Side-chain requirements of a minibinder against RNA-binding protein 26

The site considered here poses a mixed chemical problem. Aromatic and aliphatic side chains on the target's helices lie close to lysines and aspartates, so a binder must cover nonpolar surface while accommodating charges of both signs. The target is isoform 6 of RNA-binding protein 26, possibly a single domain of it, and the binder is a 72-residue miniprotein. All structures and binding outcomes below are computed predictions, and none has been measured experimentally.

Target sequence: MVSKMIIENFEALKSWLSKTLEPICDADPSALAKYVLALVKKDKSEKELKALCIDQLDVFLQKETQIFVEKLFDAVNTKSYLPPPEQPSSGSLKVEFFPHQEKDIKKEEVTICVNTLQVI

Starting binder sequence: MFISRKMLDRMIDNMENMSYEAVRYIGMLVMAYSKGRPVSRMLQRMQIMTMRMDGFHELASDFKRMADEGNN

Co-folded model of the target and the binder:
Amino acid sequence: MVSKMIIENFEALKSWLSKTLEPICDADPSALAKYVLALVKKDKSEKELKALCIDQLDVFLQKETQIFVEKLFDAVNTKSYLPPPEQPSSGSLKVEFFPHQEKDIKKEEVTICVNTLQVI
Amino acid sequence: MFISRKMLDRMIDNMENMSYEAVRYIGMLVMAYSKGRPVSRMLQRMQIMTMRMDGFHELASDFKRMADEGNN
């Protein structure tokens, strides 16, 4: 059985498509992104969807078509089109959502914090 | 006649059940929209194709109205 693609967030994929298509074609990026999203949403196997995309996008992307289509399907299969979840690293902070008193973080951390203050 | 982005979006939103020929014509309309080219013949073609697909008669009607307006 050939597995079907799973798209968890259509708006994220549409945004990824728009940004990815803009530098490689002259078509309106948002319109073309919506068109490509609609192609991959059809009820076909992944193999059939790749062939469809290559065939239909050739006029837009020409020699870039195959590279783009492989990148698209890789992004969908690895979910790399999704924005990072919750940003635990940078925001950390928020994730705490913990109303728990973040006292510790504070100032003292300082040192750290030192965004720029190092010098302060 | 030029296609509006709203109409283009409606056509794209209906691609799931369209034939590959209709899907190809929608791609040509995306290109014409991007280039600012008139689409009168493409809309007439799309009207014919959508008239043959169940559930798309309302869309076909809109295509005819747009094509008739473009002749004014």
């Amino acid at each position: 059985m050939v597995s079907k693609m799973i798209i968890e967030n259509f708006e994220a994929l549409k945004s990824w498509l728009s940004k990815t298509l803009e530098p490689i074609c002259d078509a309106d990026p948002s319109a073309l992104a919506k068109y490509v999203l609609a192609l991959v949403k059809k009820d076909k196997s992944e193999k059939e969807l790749k062939a469809l995309c290559i065939d239909q996008l050739d006029v837009f992307l020409q020699k870039e078509t195959q590279i783009f289509v492989e990148k698209l399907f890789d992004a969908v299969n690895t979910k790399s089109y999704l924005p990072p979840p919750e940003q635990p690293s940078s925001g950390s902070l928020k994730v705490e959502f913990f109303p728990h008193q973040e006292k510790d973080i504070k100032k003292e951390e300082v040192t750290i914090c030192v965004n720029t203050l190092q010098v302060i | 006649m030029f296609i509006s982005r709203k109409m283009l979006d409606r056509m794209i939103d209906n691609m799931e059940n369209m034939s590959y020929e209709a899907v190809r014509y929608i791609g040509m309309l995306v290109m014409a929209y991007s280039k600012g080219r008139p689409v009168s013949r493409m809309l007439q073609r799309m009207q014919i194709m959508t008239m043959r697909m169940d559930g798309f008669h309302e869309l076909a009607s809109d295509f005819k109205r747009m094509a008739d307006e473009g002749n004014n």

The binder meets the target through its first two helices and the loop between them. Helix 1 runs from target Asp28 past Lys34 to Leu39, the loop backbone hydrogen-bonds to target Lys42, and helix 2 returns across target Tyr35 and Phe60. Substitutions always refer to the binder. Each mutant is built on, and compared with, the best design so far, called the baseline.

(1) Met15→Arg + Tyr20→Phe is predicted to weaken binding greatly. In the baseline, binder Met15 lies against target Tyr35, Ala38 and Leu39, while Tyr20 in helix 2 rests on target Leu52. The mutant cannot be placed reliably, so its contacts are unknown. Bringing a charge onto that nonpolar patch is plausibly costlier than removing a hydroxyl, although the substitutions are not separated.

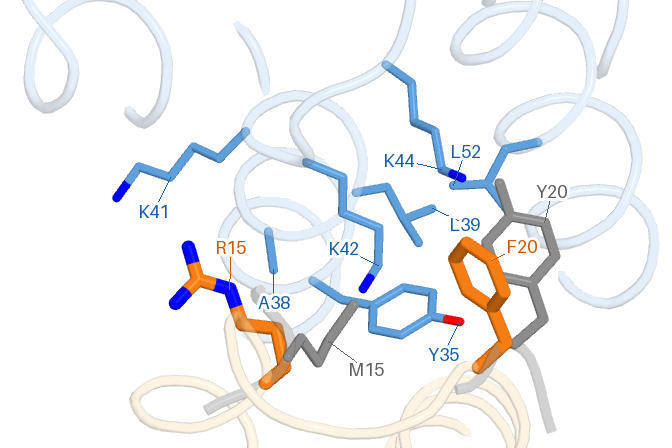
Met15→Arg + Tyr20→Phe near target Tyr35, Leu39 and Leu52, with old side chains in gray, new ones in orange and target residues in blue. Dashes in these pictures mark polar contacts in a single prediction; the discussion ignores those that don't recur across predictions.

(2) With Asp13→Glu + Met15→Trp + Met18→Glu, computed binding falls steeply, and again no dependable complex emerges. Binder Asp13 originally forms a salt bridge with target Lys34, and the backbone of loop residue Met18 bonds to target Lys42. Glutamate could in principle preserve both interactions, which casts suspicion on the rigid, bulky indole replacing the flexible Met15.

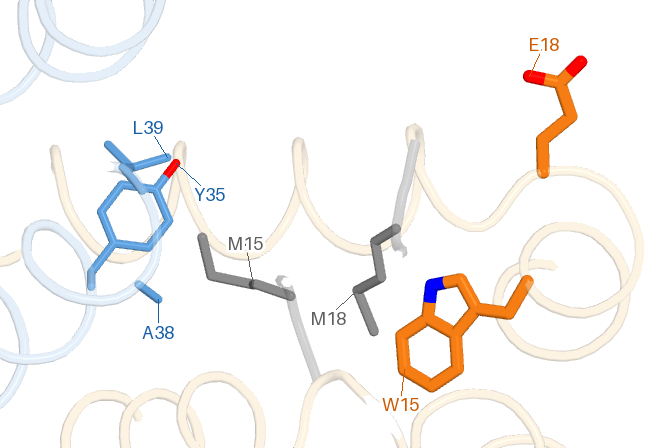
Met15→Trp + Met18→Glu laid onto the baseline pose, beside target Tyr35, Ala38 and Leu39.

(3) Leu8→Gln + Met15→Leu + Ser34→Lys is predicted to impair binding severely, leaving its position on the target uncertain. Binder Leu8 only grazes target Ala31, whereas Ser34 in helix 2 fits against target Ala27 and Asp28 and bonds to the latter's backbone. Lysine may be too long there, and branched leucine may not reproduce methionine's fit. All three mutants so far replace Met15, which suggests its importance without isolating it.

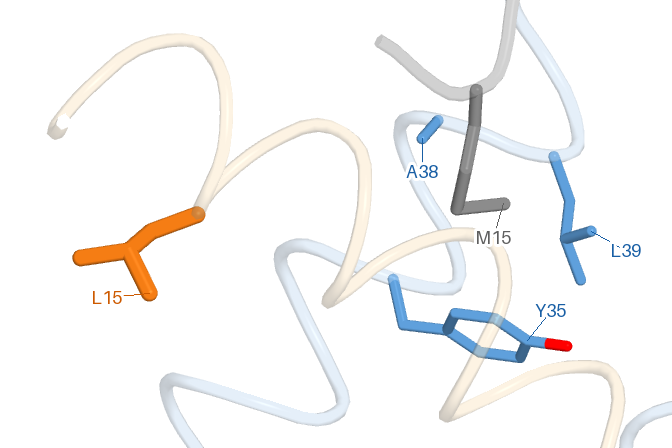
Met15→Leu laid onto the baseline pose, with target Tyr35, Ala38 and Leu39.

(4) Tyr20→Pro + Ile26→Val + Val30→Ile is predicted to strengthen binding greatly, and this mutant becomes the baseline. All three positions lie in helix 2. Binder Pro20 gives up target Leu52 and only brushes Gln56. Val26 retains target Tyr35, and Ile30 retains target Ala31, Tyr35 and Phe60 while losing Leu32. Elsewhere, binder Asp9 gains a salt bridge with target Lys34, but Ile12 leaves target Tyr35. Shifting a methylene's worth of bulk along the helix may seat it better, though the contacts do not explain so large a gain.

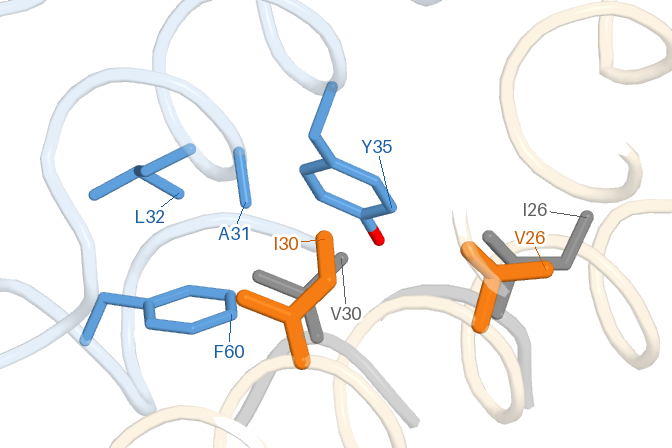
Ile26→Val + Val30→Ile beside target Ala31, Leu32, Tyr35 and Phe60.

(5) Computed binding goes down with Arg5→Thr + Asp9→Ala + Glu16→Ser. Binder Arg5 in helix 1 forms a salt bridge with target Asp28, bonds to Ser30 and lies against Ala31; the short threonine makes no lasting contact. Ala9 likewise forfeits the salt bridge to target Lys34. Since Ser16 keeps the loop's backbone bond to target Lys42, the lost charge pairs are the likelier cause.

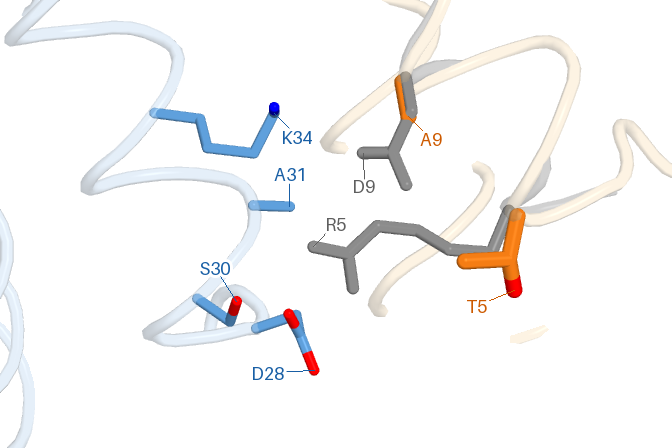
Arg5→Thr + Asp9→Ala near target Asp28, Ser30, Ala31 and Lys34.

(6) Arg5→Ile + Arg24→Lys + Ser34→Asp is predicted to weaken binding sharply. Binder Ile5 merely skims target Ala31. In helix 2, Lys24 fails to keep the arginine's salt bridge with target Asp55, despite having the same charge. Binder Asp34 still bonds to the backbone of target Asp28, but brings a carboxylate to an already acidic loop. The salt bridge from binder Asp13 to target Lys34 also disappears, so the damage is probably distributed.

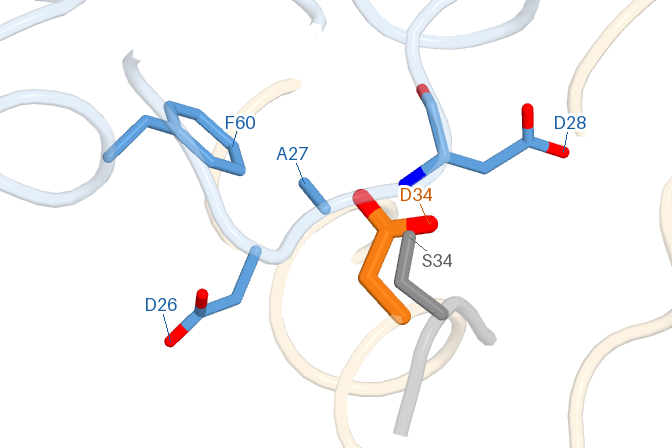
Ser34→Asp beside target Asp26, Ala27, Asp28 and Phe60.

(7) Val23→Gln + Met31→Gln is predicted to impair binding. Binder Val23 in helix 2 nestles against target Tyr35 and Gln56; glutamine keeps the backbone bond to Tyr35 but contacts target Lys42 instead, and binder Met15 loses its backbone bond to that lysine. Gln31 still meets target Val59 and Phe60 and adds a bond to the Val59 backbone. That bond perhaps does not repay the cost of putting polar amides on largely nonpolar surface.

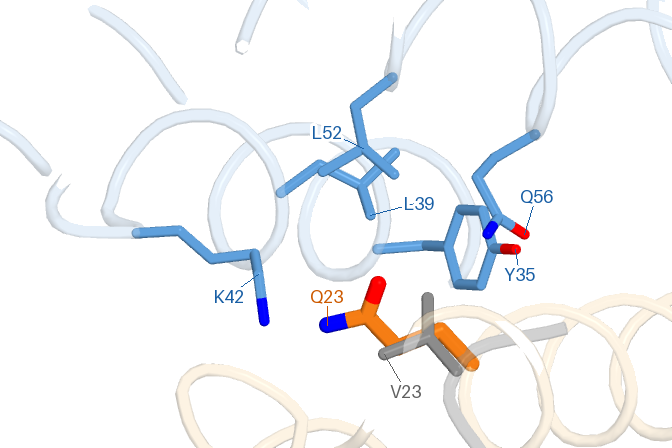
Val23→Gln with target Tyr35, Lys42 and Gln56.

(8) For Glu16→Leu + Gly27→Lys, computed binding drops a long way. Binder Leu16 keeps its backbone bond to target Lys42 and adds contact with Lys41. Gly27 in helix 2 only lightly meets target Tyr35 and Phe60, whereas lysine contacts both, reaches Val59 and bonds to Gln56. However, binder Val23 loses target Gln56, Arg24 loses target Asp55, and Ile30 loses target Ala31. The new side chain seems to prop the helix away from its other partners.

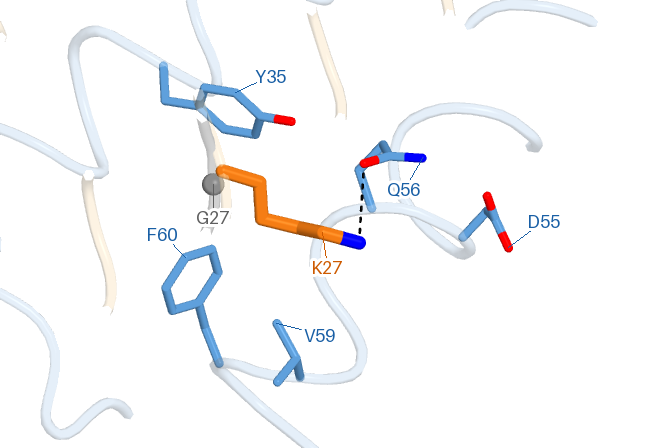
Gly27→Lys among target Tyr35, Gln56, Val59 and Phe60.

(9) Gly27→Arg + Tyr33→Val is predicted to weaken binding greatly. Binder Val33 cannot maintain the tyrosine's contact with target Asp28. Arg27 meets the same target residues as Lys27 did, and binder Val23, Arg24 and Ile30 suffer the same losses. This recurrence alongside a different companion substitution supports the inference that glycine suits the position because it leaves room.

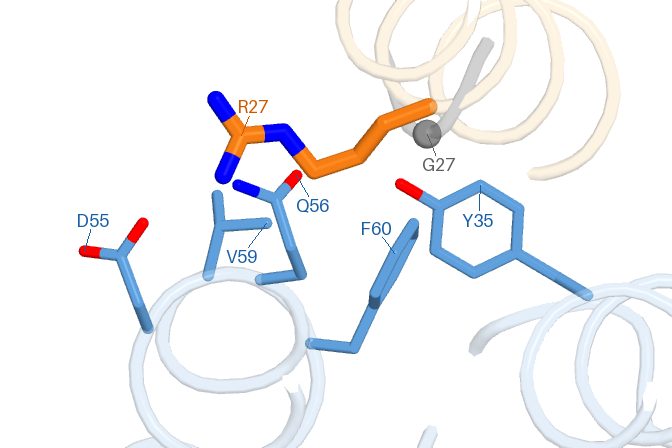
Gly27→Arg among target Tyr35, Gln56, Val59 and Phe60.

(10) Computed binding goes up with Glu16→Pro + Pro20→Tyr, which is carried forward as the baseline. Binder Pro16 loses the backbone bond to target Lys42 and makes only glancing contacts. The restored Tyr20 recovers target Leu52 and now both touches and hydrogen-bonds to Asp55, while binder Arg24 gains a bond to target Gln56. Tyrosine's ring and hydroxyl appear well matched to this mixed surface, though proline may also help by stiffening the loop.

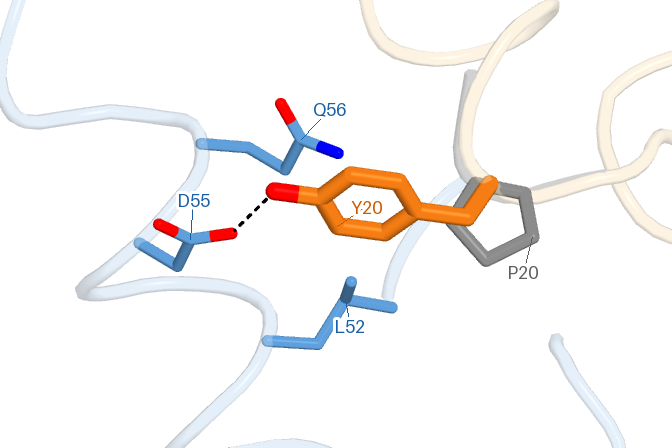
Pro20→Tyr beside target Leu52, Asp55 and Gln56.

(11) Val26→Tyr + Gly27→Phe + Ser34→Thr is predicted to impair binding severely, and yields no trustworthy arrangement. Two aromatic rings replace small binder residues facing target Tyr35, and threonine adds a methyl where serine fits against target Ala27 and Asp28. Crowding is the natural inference. Phenylalanine is uncharged, so any difficulty at binder position 27 may concern size rather than charge alone.

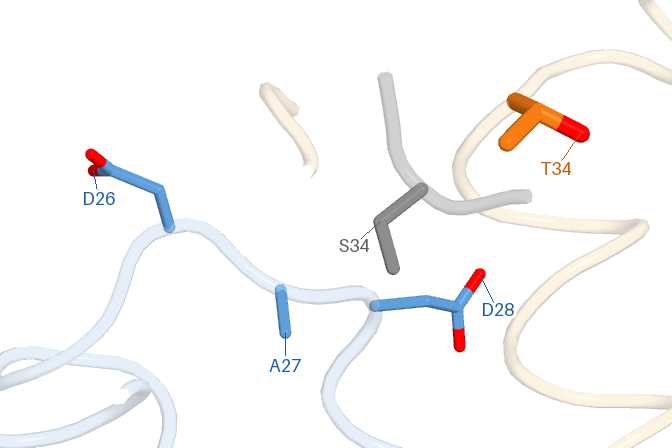
Ser34→Thr laid onto the baseline pose, near target Asp26, Ala27 and Asp28.

(12) Val23→Asp + Ile30→Val is predicted to weaken binding. Binder Asp23 trades nonpolar contact with target Tyr35 and Gln56 for a salt bridge to Lys42, keeping its backbone bond to Tyr35. Val30 meets the same target residues as isoleucine, with less bulk, and binder Arg24 loses its bond to the backbone of target Asp55. The new charge pair apparently fails to offset thinner coverage of target Tyr35.

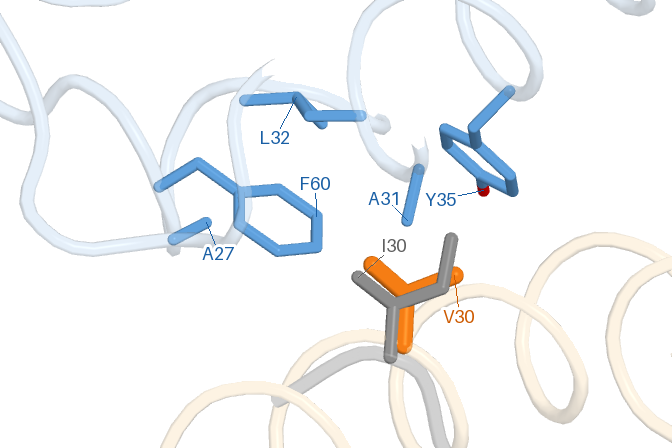
Ile30→Val facing target Ala31, Tyr35 and Phe60.

(13) With Lys6→Thr + Ile12→Leu + Val23→Asp, computed binding is essentially unchanged, and the baseline stands. Neither residue at binder position 6 holds any sustained contact. Asp23 again pairs with target Lys42, while Leu12 in helix 1 keeps target Lys34 and extends to Tyr35. Binder Pro16 and Tyr20 gain contact with target Ala38 and Gln56 respectively, but Arg24 loses its salt bridge. These gains and losses seem to cancel.

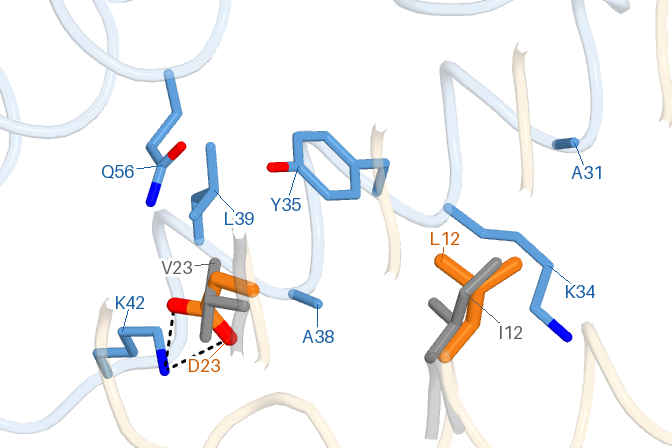
Ile12→Leu + Val23→Asp near target Lys34, Tyr35 and Lys42.

(14) Met18→His + Arg24→Asp lowers computed binding. Binder His18 preserves the backbone bond to target Lys42. Asp24 still bonds to target Gln56, but faces Asp55 with a like charge where arginine provided a salt bridge and a bond to the backbone. Binder Tyr20 also abandons target Asp55, contacting Lys42 and Lys44 instead. Repulsion between the carboxylates is the most plausible explanation.

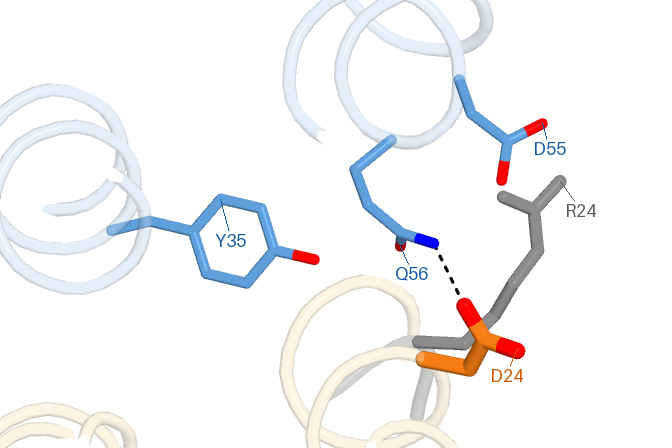
Arg24→Asp with target Tyr35, Asp55 and Gln56.

(15) Ile12→Leu + Val23→Asp is predicted to leave binding about the same. As in mutant 13, binder Leu12 reaches target Tyr35, Asp23 pairs with target Lys42, and Arg24 loses its salt bridge. The two mutants differ only at binder position 6, so lysine and threonine appear interchangeable at that site, which lies outside the interface.

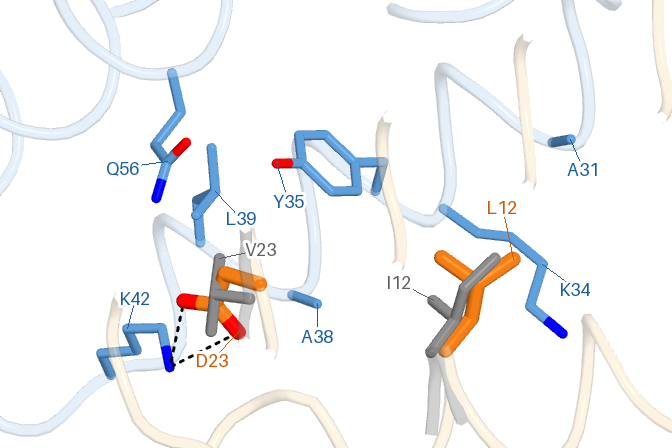
Ile12→Leu + Val23→Asp with target Lys34, Tyr35, Lys42 and Gln56.

(16) Computed binding goes down drastically with Ile12→Glu + Gly27→Trp, and the binder finds no well-defined placement. Glutamate could pair with target Lys34, but it removes the nonpolar contact that binder Ile12 makes there. Tryptophan introduces the largest side chain where glycine faces target Tyr35 and Phe60. Either may contribute, though the result agrees with every earlier enlargement of binder position 27.

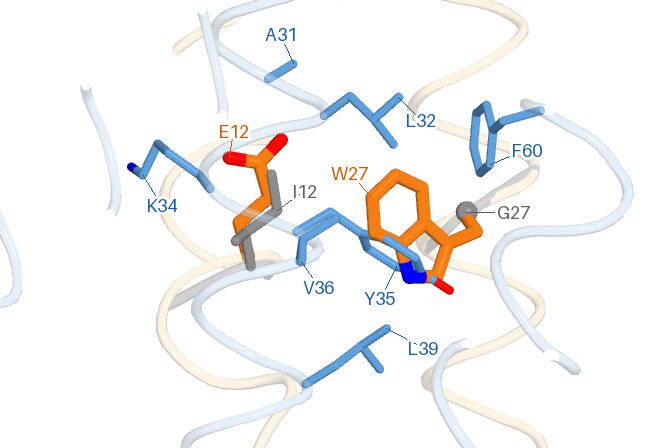
Ile12→Glu + Gly27→Trp laid onto the baseline pose, near target Lys34, Tyr35 and Phe60.

(17) Tyr20→Ser + Met31→Val is predicted to impair binding. Binder Ser20 offers a backbone bond to target Gln56 but relinquishes Leu52 and Asp55. Val31 keeps target Phe60 and loses Val59, while binder Arg24 loses hydrogen bonds to target Asp55 and Gln56. Both replacements probably lack the reach to cover this part of the site.

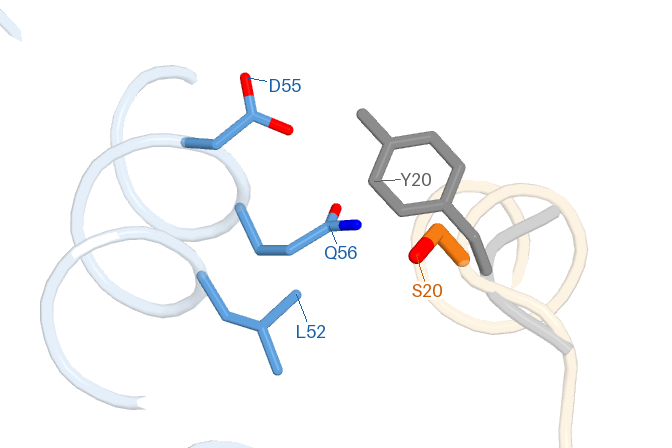
Tyr20→Ser beside target Leu52, Asp55 and Gln56.

(18) Ile12→Leu + Val23→Asp + Ile30→Val makes no appreciable difference to computed binding, so the baseline is retained. Binder Asp23 pairs with target Lys42, Val30 loses target Tyr35, and Leu12 gains it. This mutant differs from the poorer mutant 12 only by Leu12, which therefore appears to compensate, perhaps by covering the tyrosine from helix 1. Comparison with mutant 15 shows that Ile30→Val costs little in this setting.

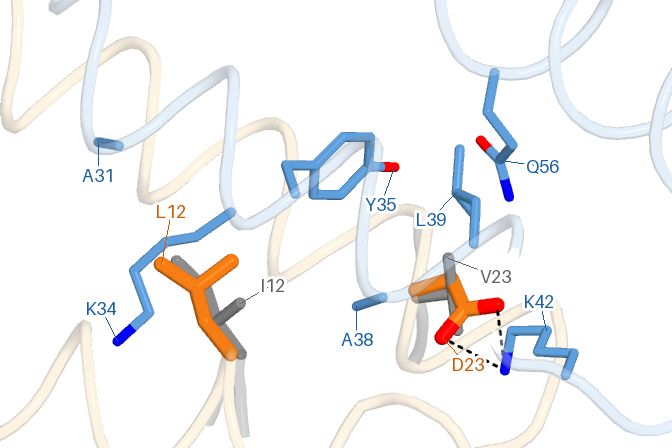
Ile12→Leu + Val23→Asp around target Tyr35, with Lys34 and Lys42.

(19) Arg5→Lys + Ile30→Val + Met31→Gly is predicted to weaken binding greatly. Binder Lys5 retains the charge but not the salt bridge to target Asp28, and only grazes Ser30. Gly31 loses target Val59 and scarcely reaches Phe60, while binder Val23 slips off target Tyr35 and Gln56. Val30 keeps its partners and was tolerated in mutant 18, so the missing guanidinium and methionine side chain are the stronger suspects.

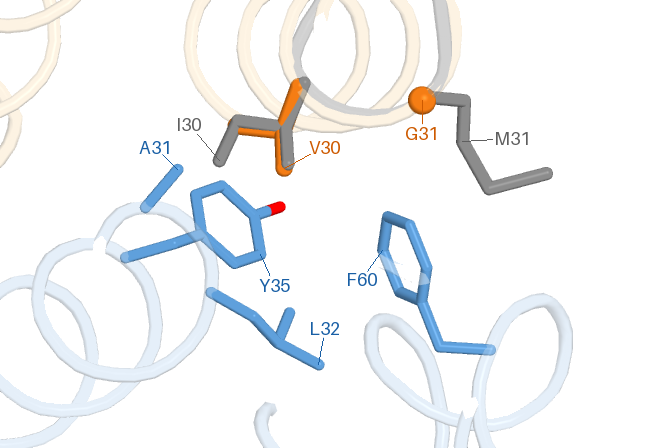
Ile30→Val + Met31→Gly near target Ala31, Tyr35 and Phe60, with the old binder laid onto the new pose.

The best design overall is mutant 10, which has a confidently modelled interface and is predicted to bind far more strongly than the starting binder. Because Tyr20 is restored, its net substitutions are Glu16→Pro + Ile26→Val + Val30→Ile.

Final binder sequence: MFISRKMLDRMIDNMPNMSYEAVRYVGMLIMAYSKGRPVSRMLQRMQIMTMRMDGFHELASDFKRMADEGNN

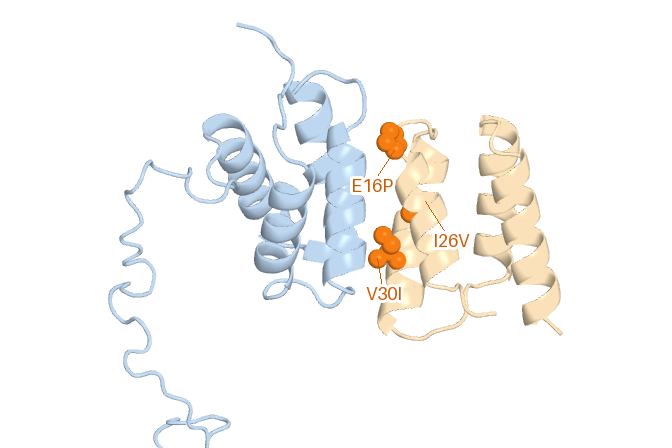
The final complex, with the target in pale blue, the binder in pale orange and side chains that differ from the start as orange spheres.

The predictions favor a closely fitted nonpolar center around target Tyr35 and Phe60, although most positions are tested only in combination. On the binder, this means methionine at 15 against target Tyr35, Ala38 and Leu39, methionine at 31 against target Val59 and Phe60, and aliphatic residues at 12, 23, 26 and 30. Aspartate at 23 is tolerated when leucine occupies 12. Binder position 27 is best left as glycine, since every larger residue tried, charged or aromatic, accompanies a large predicted loss.

Around this center, the predictions favor specific polar partners: binder Arg5 for target Asp28, binder Arg24 and Tyr20 for target Asp55, and binder Asp9 and Asp13 for target Lys34. The backbone of binder Met15 and Met18 holds target Lys42, while binder Tyr33 and the small Ser34 meet the loop around target Asp28. The changes to avoid are replacing Met15, shortening Met31, exchanging either arginine even for lysine, placing acids beside the target's aspartates, and adding bulk where helix 2 already lies close to the target.